# Designing a nanobody against an MmcQ-like protein

Target, an MmcQ-like protein: MDIEQVRDYCLQLPGVTEDAPYGPQMVVFRIEGKIFLHLPLEYADPRISIKLPPEEGQELRERYEAVSAAYHLNKRHWNDVLIENRFSEEQIKSWILESYRLVLNGLPKRLREKYSGA

Starting nanobody (numbered sequentially, not by an antibody scheme): QVQLVESGGGSVQAGGSLRLSCAASGTTLSNYDLGWFRQAPGKEREGVAALRPGFGTTYYADSVKGRFTVSLDNAKNTVYLQMNSLKPEDTALYYCAATFSQASRLLSPGSYDYWGQGTQVTVSA

Computed backbone of the complex, before any changes:
Amino acid sequence: MDIEQVRDYCLQLPGVTEDAPYGPQMVVFRIEGKIFLHLPLEYADPRISIKLPPEEGQELRERYEAVSAAYHLNKRHWNDVLIENRFSEEQIKSWILESYRLVLNGLPKRLREKYSGA
Amino acid sequence: QVQLVESGGGSVQAGGSLRLSCAASGTTLSNYDLGWFRQAPGKEREGVAALRPGFGTTYYADSVKGRFTVSLDNAKNTVYLQMNSLKPEDTALYYCAATFSQASRLLSPGSYDYWGQGTQVTVSA
């Protein structure tokens, strides 16, 4: 999966916006203002940072060399994933969706209900 | 919207097996946290088994661990509960449930937004 495919998938998710709060070299994707994916644009080996439950994130890091604790973010929840030629497109999309769903669960109920999966 | 329909309930003797099915329409179940719940007469609804398909994680109540297995068939968009070594205390109305935002407590009924109407399981001594 490449950077363009990641961006396209994120923007297909309900209520998702993109912006560059850290400058043009880093795109973030948000739901109700909360970031669920960081997309740095300058790495030779493309990667994303996603938020996962601590136990499930730890299991992925133990299983896959291409998954590591995020360098600049809360390492308990944020994971760096190398995306090019490491995983199927379906696998990366599934983990992006889990990050989106986790962040969605942290919203107040009235906001969360707007995105019930329909 | 999301609709969940349970089937496969019935009467069986203790030690027997049943497989419950929960077919979904209006969505793709692999994008949801999924749970099986049960309610016996005079008791509160309790969590039996749950699945988080995105990680393949399963959870079970202690009372059913080793006897029940939850699984998802993506092609049929159907979640299953395989119930082996059934006991009279497993007699209850069984519900399937789903929620899109990740469940905070996977065996808690309050974590789930969508519910089926239930299928009865009766285990005779």
């Amino acid at each position: 999966m490449d950077i363009e495919q990641v961006r396209d998938y994120c923007l297909q998710l309900p209520g998702v916006t993109e912006d560059a709060p850290y400058g043009p070299q880093m795109v973030v994707f948000r739901i109700e203002g909360k970031i669920f994916l960081h997309l740095p644009l300058e790495y030779a080996d493309p990667r994303i940072s996603i938020k996962l439950p601590p136990e499930e994130g730890q299991e992925l890091r133990e299983r896959y060399e291409a998954v590591s604790a995020a360098y600049h973010l809360n390492k308990r929840h944020w994971n760096d994933v190398l995306i090019e030629n490491r995983f199927s497109e379906e696998q990366i999309k599934s983990w992006i969706l889990e990050s989106y769903r986790l962040v969605l669960n942290g919203l107040p109920k009235r906001l969360r209900e707007k995105y019930s999966g329909a | 919207q999301v609709q969940l329909v349970e089937s496969g309930g019935g009467s069986v003797q203790a030690g027997g097996s049943l497989r419950l099915s929960c077919a979904a329409s209006g969505t793709t179940l692999s994008n949801y946290d999924l749970g099986w719940f049960r309610q016996a007469p005079g008791k509160e609804r309790e969590g039996v088994a749950a699945l988080r398909p995105g990680f393949g994680t399963t959870y079970y109540a202690d009372s059913v661990k080793g006897r029940f297995t939850v699984s998802l068939d993506n092609a049929k968009n159907t979640v299953y509960l395989q119930m082996n070594s059934l006991k009279p205390e497993d007699t209850a109305l069984y519900y399937c449930a789903a929620t899109f935002s990740q469940a905070s407590r996977l065996l808690s009924p309050g974590s789930y937004d969508y519910w089926g109407q239930g299928t009865q399981v009766t285990v005779s001594a």

Every structure here is computed, and every verdict on binding is drawn from those predictions rather than from measurement.

## Aromatic side chains and the interface rim

The first step is p.Tyr114Leu in the binder's CDR3, where the tyrosine rests against target Ser116 and hydrogen-bonds to it, including to its backbone. The variant ranks far worse than the parent sequence and has no reliable docking position. Leucine lacks both the ring and the hydroxyl, so either loss could be responsible.

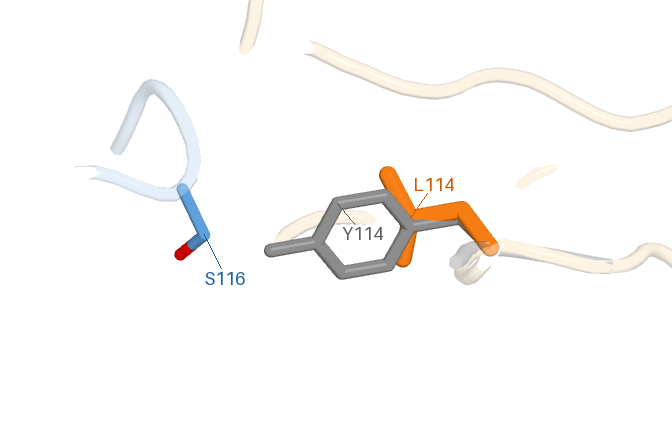
p.Tyr114Leu near target Ser116, overlaid on the parent pose, with the old side chain gray, the new one orange and target residues blue. The close-ups each come from a single predicted structure, whose polar contacts are dashed; the text counts only contacts that most of the models share.

In CDR1, p.Tyr32His replaces a tyrosine that hydrogen-bonds to the backbone of target Gly117. The substitution is predicted to be very harmful, and the placement of the nanobody becomes uncertain. Histidine's smaller, more polar ring may be a poor fit here.

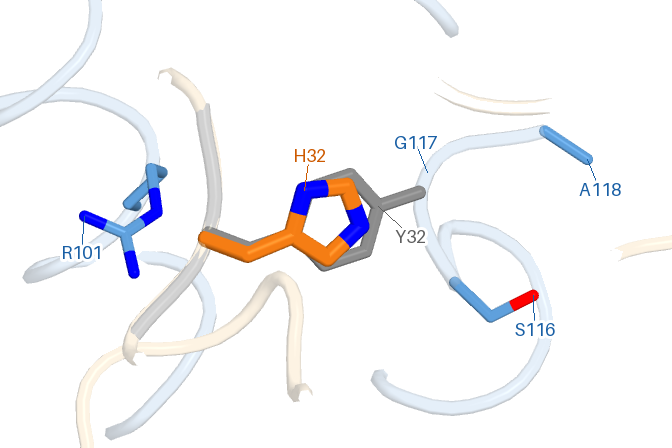
p.Tyr32His overlaid on the parent pose, with target Arg101 and Ser116 to Ala118.

Next, p.Phe55Tyr adds a hydroxyl to a CDR2 ring that lies against target Leu52, Pro53, Glu56 and Glu98. The result is a much poorer predicted binder, with no dependable pose. The hydroxyl may lack the room or the polar partner it needs.

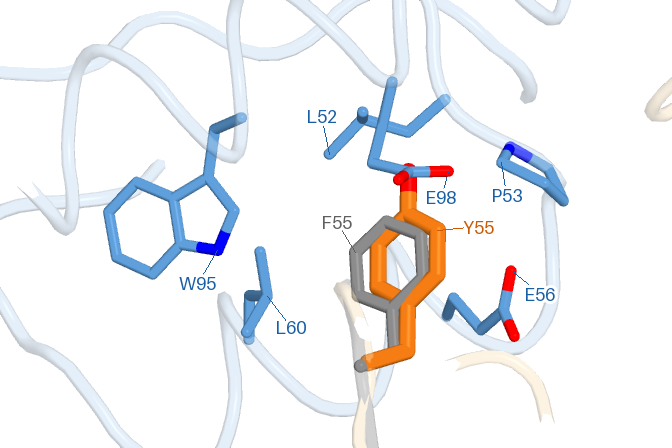
p.Phe55Tyr overlaid on the parent pose, near target Leu52, Pro53, Glu56 and Glu98.

The CDR1 substitution p.Thr27Arg changes a residue that has no consistent contact with the target. It is predicted to be harmless, ranking about level with the parent sequence, which is retained. Arginine reaches the backbone of target Gly117 and forms a hydrogen bond, but the cost of ordering a long, flexible side chain may cancel that gain.

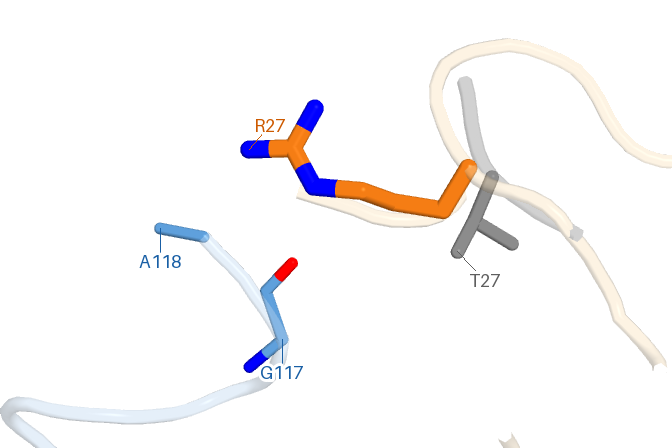
p.Thr27Arg beside target Gly117 and Ala118.

Back in CDR3, p.Ser101Ala removes the hydroxyl from a serine nestled against target Leu104, Asn105 and Arg112. This is predicted to stabilize the complex, and the variant becomes the parent sequence. Alanine keeps the contacts with Leu104 and Asn105, though not Arg112 in this model, and binder Tyr32 gains a hydrogen bond to the backbone of target Ser116. The serine made no hydrogen bond to the target, so a plain methyl group probably sits more comfortably beside the leucine.

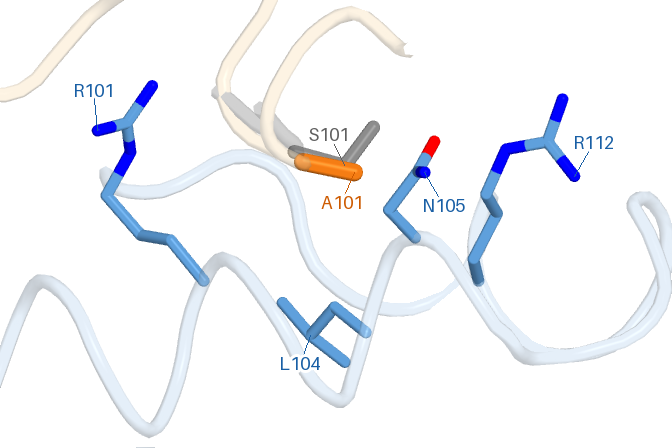
p.Ser101Ala among target Arg101, Leu104, Asn105 and Arg112.

## Polar contacts with target Glu56, Arg101 and Asn105

Binder Arg52, in CDR2, forms a salt bridge with target Glu56 while lying near the like charge of target Arg101. The substitution p.Arg52Phe is expected to reduce affinity sharply, and no convincing complex emerges. Removing the charge should relieve any repulsion, but the salt bridge appears to be worth more, and a rigid ring may also fit badly.

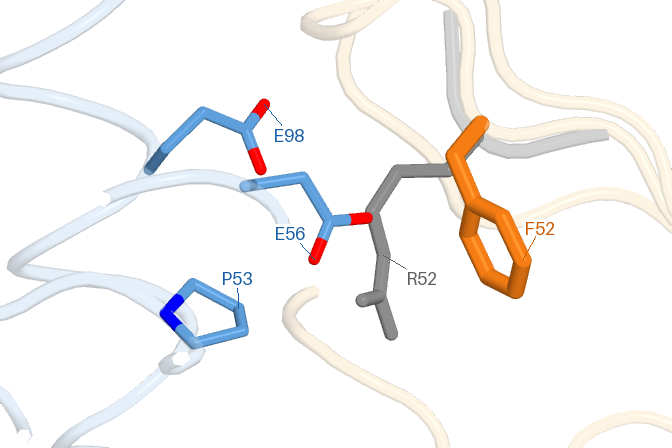
p.Arg52Phe overlaid on the parent pose, with target Pro53, Glu56 and Glu98.

With p.Asp33Ser, a small neutral residue replaces the CDR1 aspartate that forms a salt bridge with target Arg101. This ranks far worse, leaving the binding mode unresolved. Serine is shorter and uncharged, so it probably cannot hold the arginine as a carboxylate does.

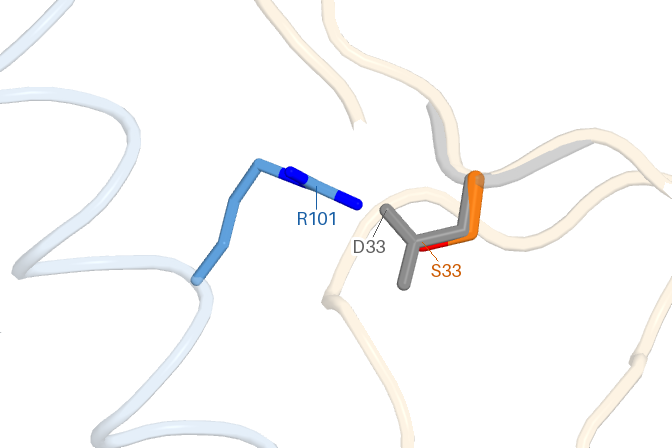
p.Asp33Ser overlaid on the parent pose, opposite target Arg101.

The following step, p.Ser104Arg, alters a CDR3 serine that hydrogen-bonds to target Asn105. It is predicted to destabilize the complex severely. The arginine only grazes Asn105, and nearby binder Gln102 loses its backbone hydrogen bond to the same residue. A long side chain seems to disturb the way this stretch of the loop sits on the target.

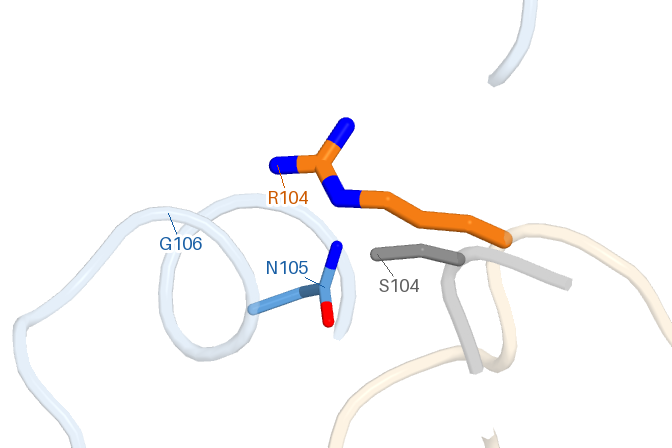
p.Ser104Arg beside target Asn105 and Gly106.

At the same position, p.Ser104Ile exchanges the serine bonded to target Asn105 for a branched hydrocarbon. This too is a far poorer predicted binder, now without a trustworthy pose. Isoleucine's side chain cannot hydrogen-bond, and arginine's can but is large, so together they suggest a site for something both small and polar.

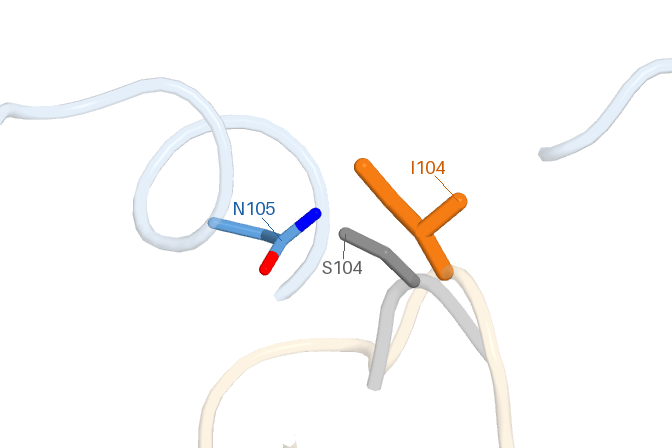
p.Ser104Ile overlaid on the parent pose, next to target Asn105.

## The center of the interface and its CDR2 flank

Binder Phe100, in CDR3, contacts target Leu97, Tyr100, Arg101, Leu104, Ser116 and Gly117, and makes a backbone hydrogen bond to Arg101. Changing it through p.Phe100Arg is predicted to be very harmful, and the nanobody no longer docks in a well-defined way. The likely cost is placing a positive charge among hydrophobic side chains and next to a target arginine.

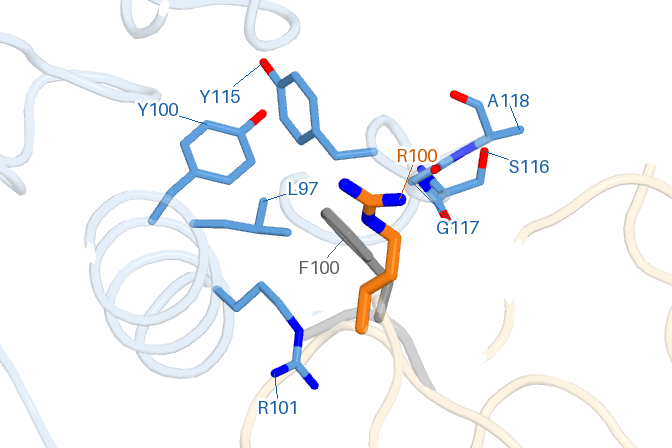
p.Phe100Arg overlaid on the parent pose, near target Leu97, Tyr100, Arg101 and Tyr115 to Ala118.

Returning to CDR2, p.Phe55Asp replaces the ring that, in the current parent sequence, touches target Leu60 as well as Leu52, Pro53, Glu56 and Glu98. Predicted affinity falls steeply, and the pose is uncertain. Aspartate offers little nonpolar surface to the leucines and would bring a negative charge close to the glutamates.

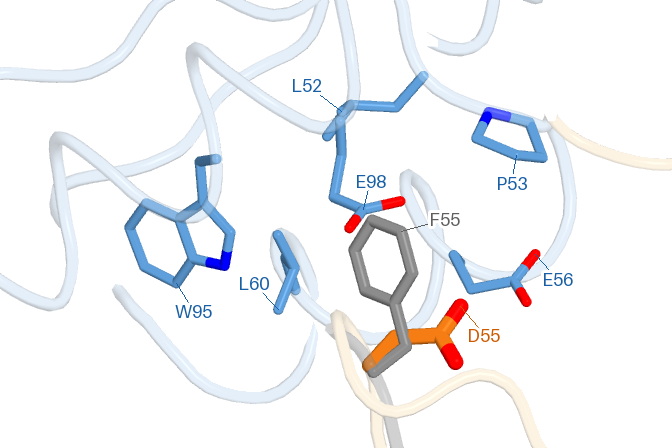
p.Phe55Asp overlaid on the parent pose, near target Leu52, Glu56, Leu60 and Glu98.

The substitution p.Asp33Asn turns the CDR1 carboxylate paired with target Arg101 into an amide of nearly the same shape. The variant ranks far worse and yields no credible docked structure. Since asparagine preserves the size and serine fares similarly, the negative charge is probably what matters.

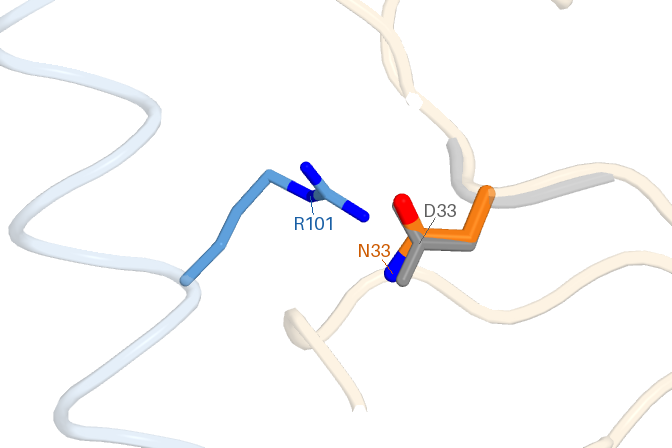
p.Asp33Asn overlaid on the parent pose, facing target Arg101.

## Packing and backbone contacts across the CDR loops

In CDR1, p.Tyr32Phe removes the hydroxyl from the tyrosine now hydrogen-bonded to the backbone of target Ser116. The substitution is predicted to be helpful and joins Ala101 in the parent sequence. Phenylalanine lies against target Gly117, and binder Thr27 picks up a hydrogen bond to that glycine's backbone. Set beside the histidine result, this suggests that the position benefits from a nonpolar six-membered ring and can do without a hydrogen bond of its own.

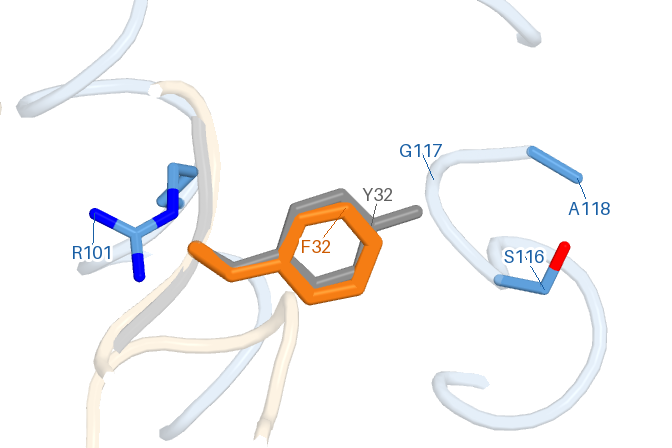
p.Tyr32Phe with target Arg101 and Ser116 to Ala118.

Binder Thr99, in CDR3, makes a backbone hydrogen bond to target Arg101. Replacing it through p.Thr99Asp is expected to reduce affinity greatly, and the complex cannot be modelled with confidence. The contacts do not explain this, since aspartate keeps the same backbone groups. The threonine may help to shape the loop.

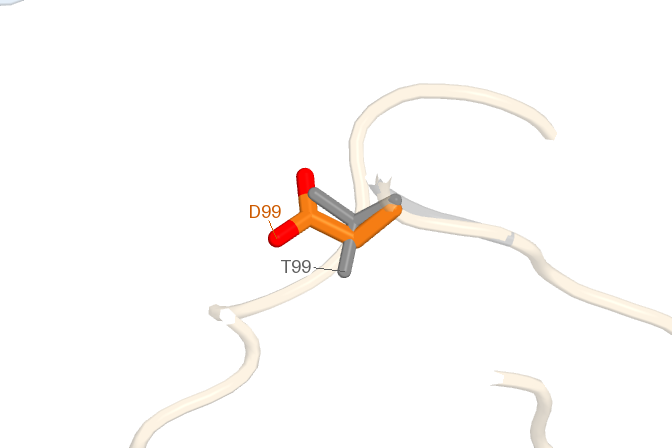
p.Thr99Asp overlaid on the parent pose, with no target residue close enough to be drawn.

Now p.Phe55Tyr is tried in the parent sequence carrying Phe32 and Ala101, where the CDR2 ring meets target Leu52, Pro53, Glu56, Leu60 and Glu98. Once again it ranks far worse, with no settled pose. The same result in two backgrounds strengthens the inference that this patch does not accommodate the hydroxyl.

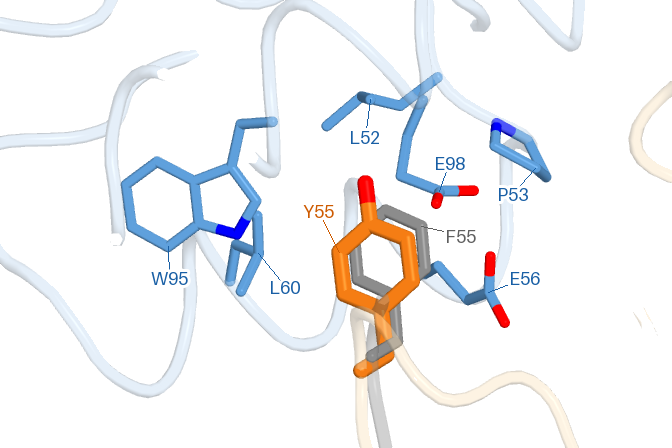
p.Phe55Tyr overlaid on the current parent pose, near target Leu52, Pro53, Glu56, Leu60 and Glu98.

With p.Phe55Leu, a smaller aliphatic side chain takes the place of that ring against the same target residues. This gives a better predicted binder and is carried forward. Leucine touches target Leu52, Glu56 and Glu98 but not Pro53 or Leu60, while binder Thr57 now packs against Glu56. Given the tyrosine and aspartate results, the site seems to favor a wholly nonpolar side chain, and a compact one may let CDR2 settle more snugly. Touching more residues does not necessarily mean fitting better.

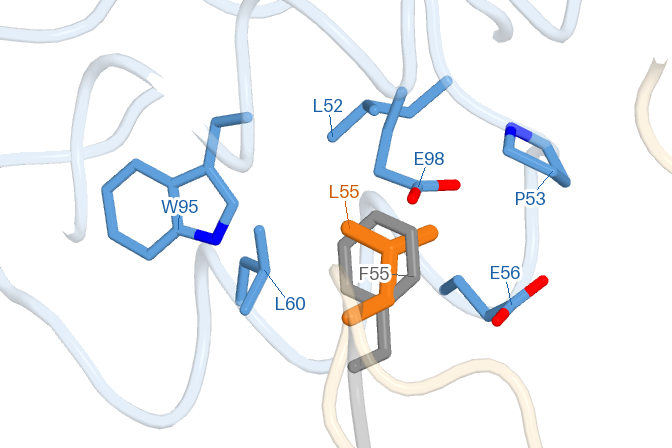
p.Phe55Leu among target Leu52, Pro53, Glu56, Leu60, Trp95 and Glu98.

In CDR3, p.Thr99Trp puts a large indole in place of the threonine whose backbone bonds to target Arg101. The substitution is predicted to destabilize the complex greatly, so the parent sequence stands. Tryptophan hydrogen-bonds to target Asn105 and leans on Arg112. Binder Phe100 gains contacts with target Arg112 and Tyr115 but leaves Leu97, and binder Ala101 gains a backbone hydrogen bond to target Arg101. Meanwhile, binder Thr27 and Phe32 both lose target Gly117. The loops appear to shift into a poorer arrangement, which, like the aspartate result, fits a structural role for the threonine.

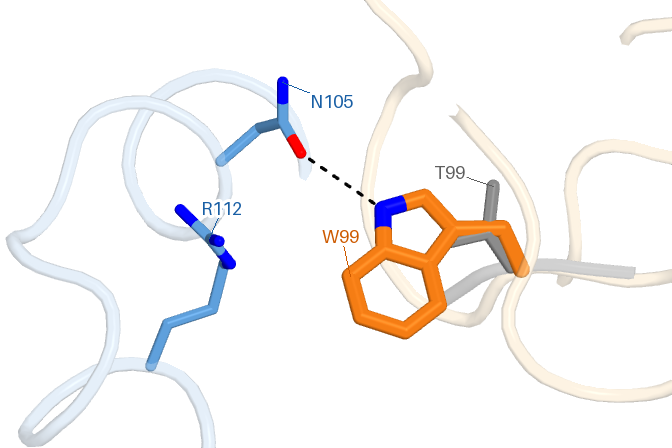
p.Thr99Trp beside target Asn105 and Arg112.

## The assembled interface

The best design combines p.Tyr32Phe, p.Phe55Leu and p.Ser101Ala. It ranks far better than the starting nanobody, and its interface is predicted with confidence.

Its sequence is: QVQLVESGGGSVQAGGSLRLSCAASGTTLSNFDLGWFRQAPGKEREGVAALRPGLGTTYYADSVKGRFTVSLDNAKNTVYLQMNSLKPEDTALYYCAATFAQASRLLSPGSYDYWGQGTQVTVSA

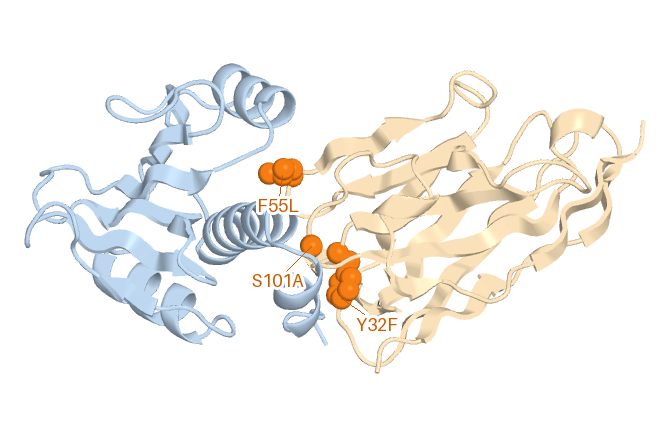
The whole final complex, with the target pale blue, the binder pale orange and the side chains that differ from the start as orange spheres.

## What this target wants from a binder

The predictions favor an interface built around the target helix bearing Leu97, Arg101 and Asn105. Binder Phe100 supplies a hydrophobic ring against target Leu97, Tyr100 and Leu104. Target Arg101 is best met by a negative charge at binder position 33, target Glu56 by arginine at position 52, and target Asn105 by a small polar residue at position 104. Binder Asn31, Thr57 and Gln102 add hydrogen bonds to target Arg101, Glu56 and Glu98, respectively, although no step tests them.

Around these anchors, the models prefer modest nonpolar side chains: phenylalanine at binder position 32 against target Gly117, leucine at 55 against target Leu52, and alanine at 101 against target Leu104. They also favor keeping binder Thr99 and Tyr114, while position 27 accepts either threonine or arginine.

The changes predicted to cost most are neutralizing either salt bridge, placing a charge at binder position 100, making position 55 polar, putting histidine at 32, shrinking Tyr114 to leucine, and introducing aspartate or tryptophan at 99 or bulk at 104. A new contact is no gain in itself, especially if it displaces those already in place.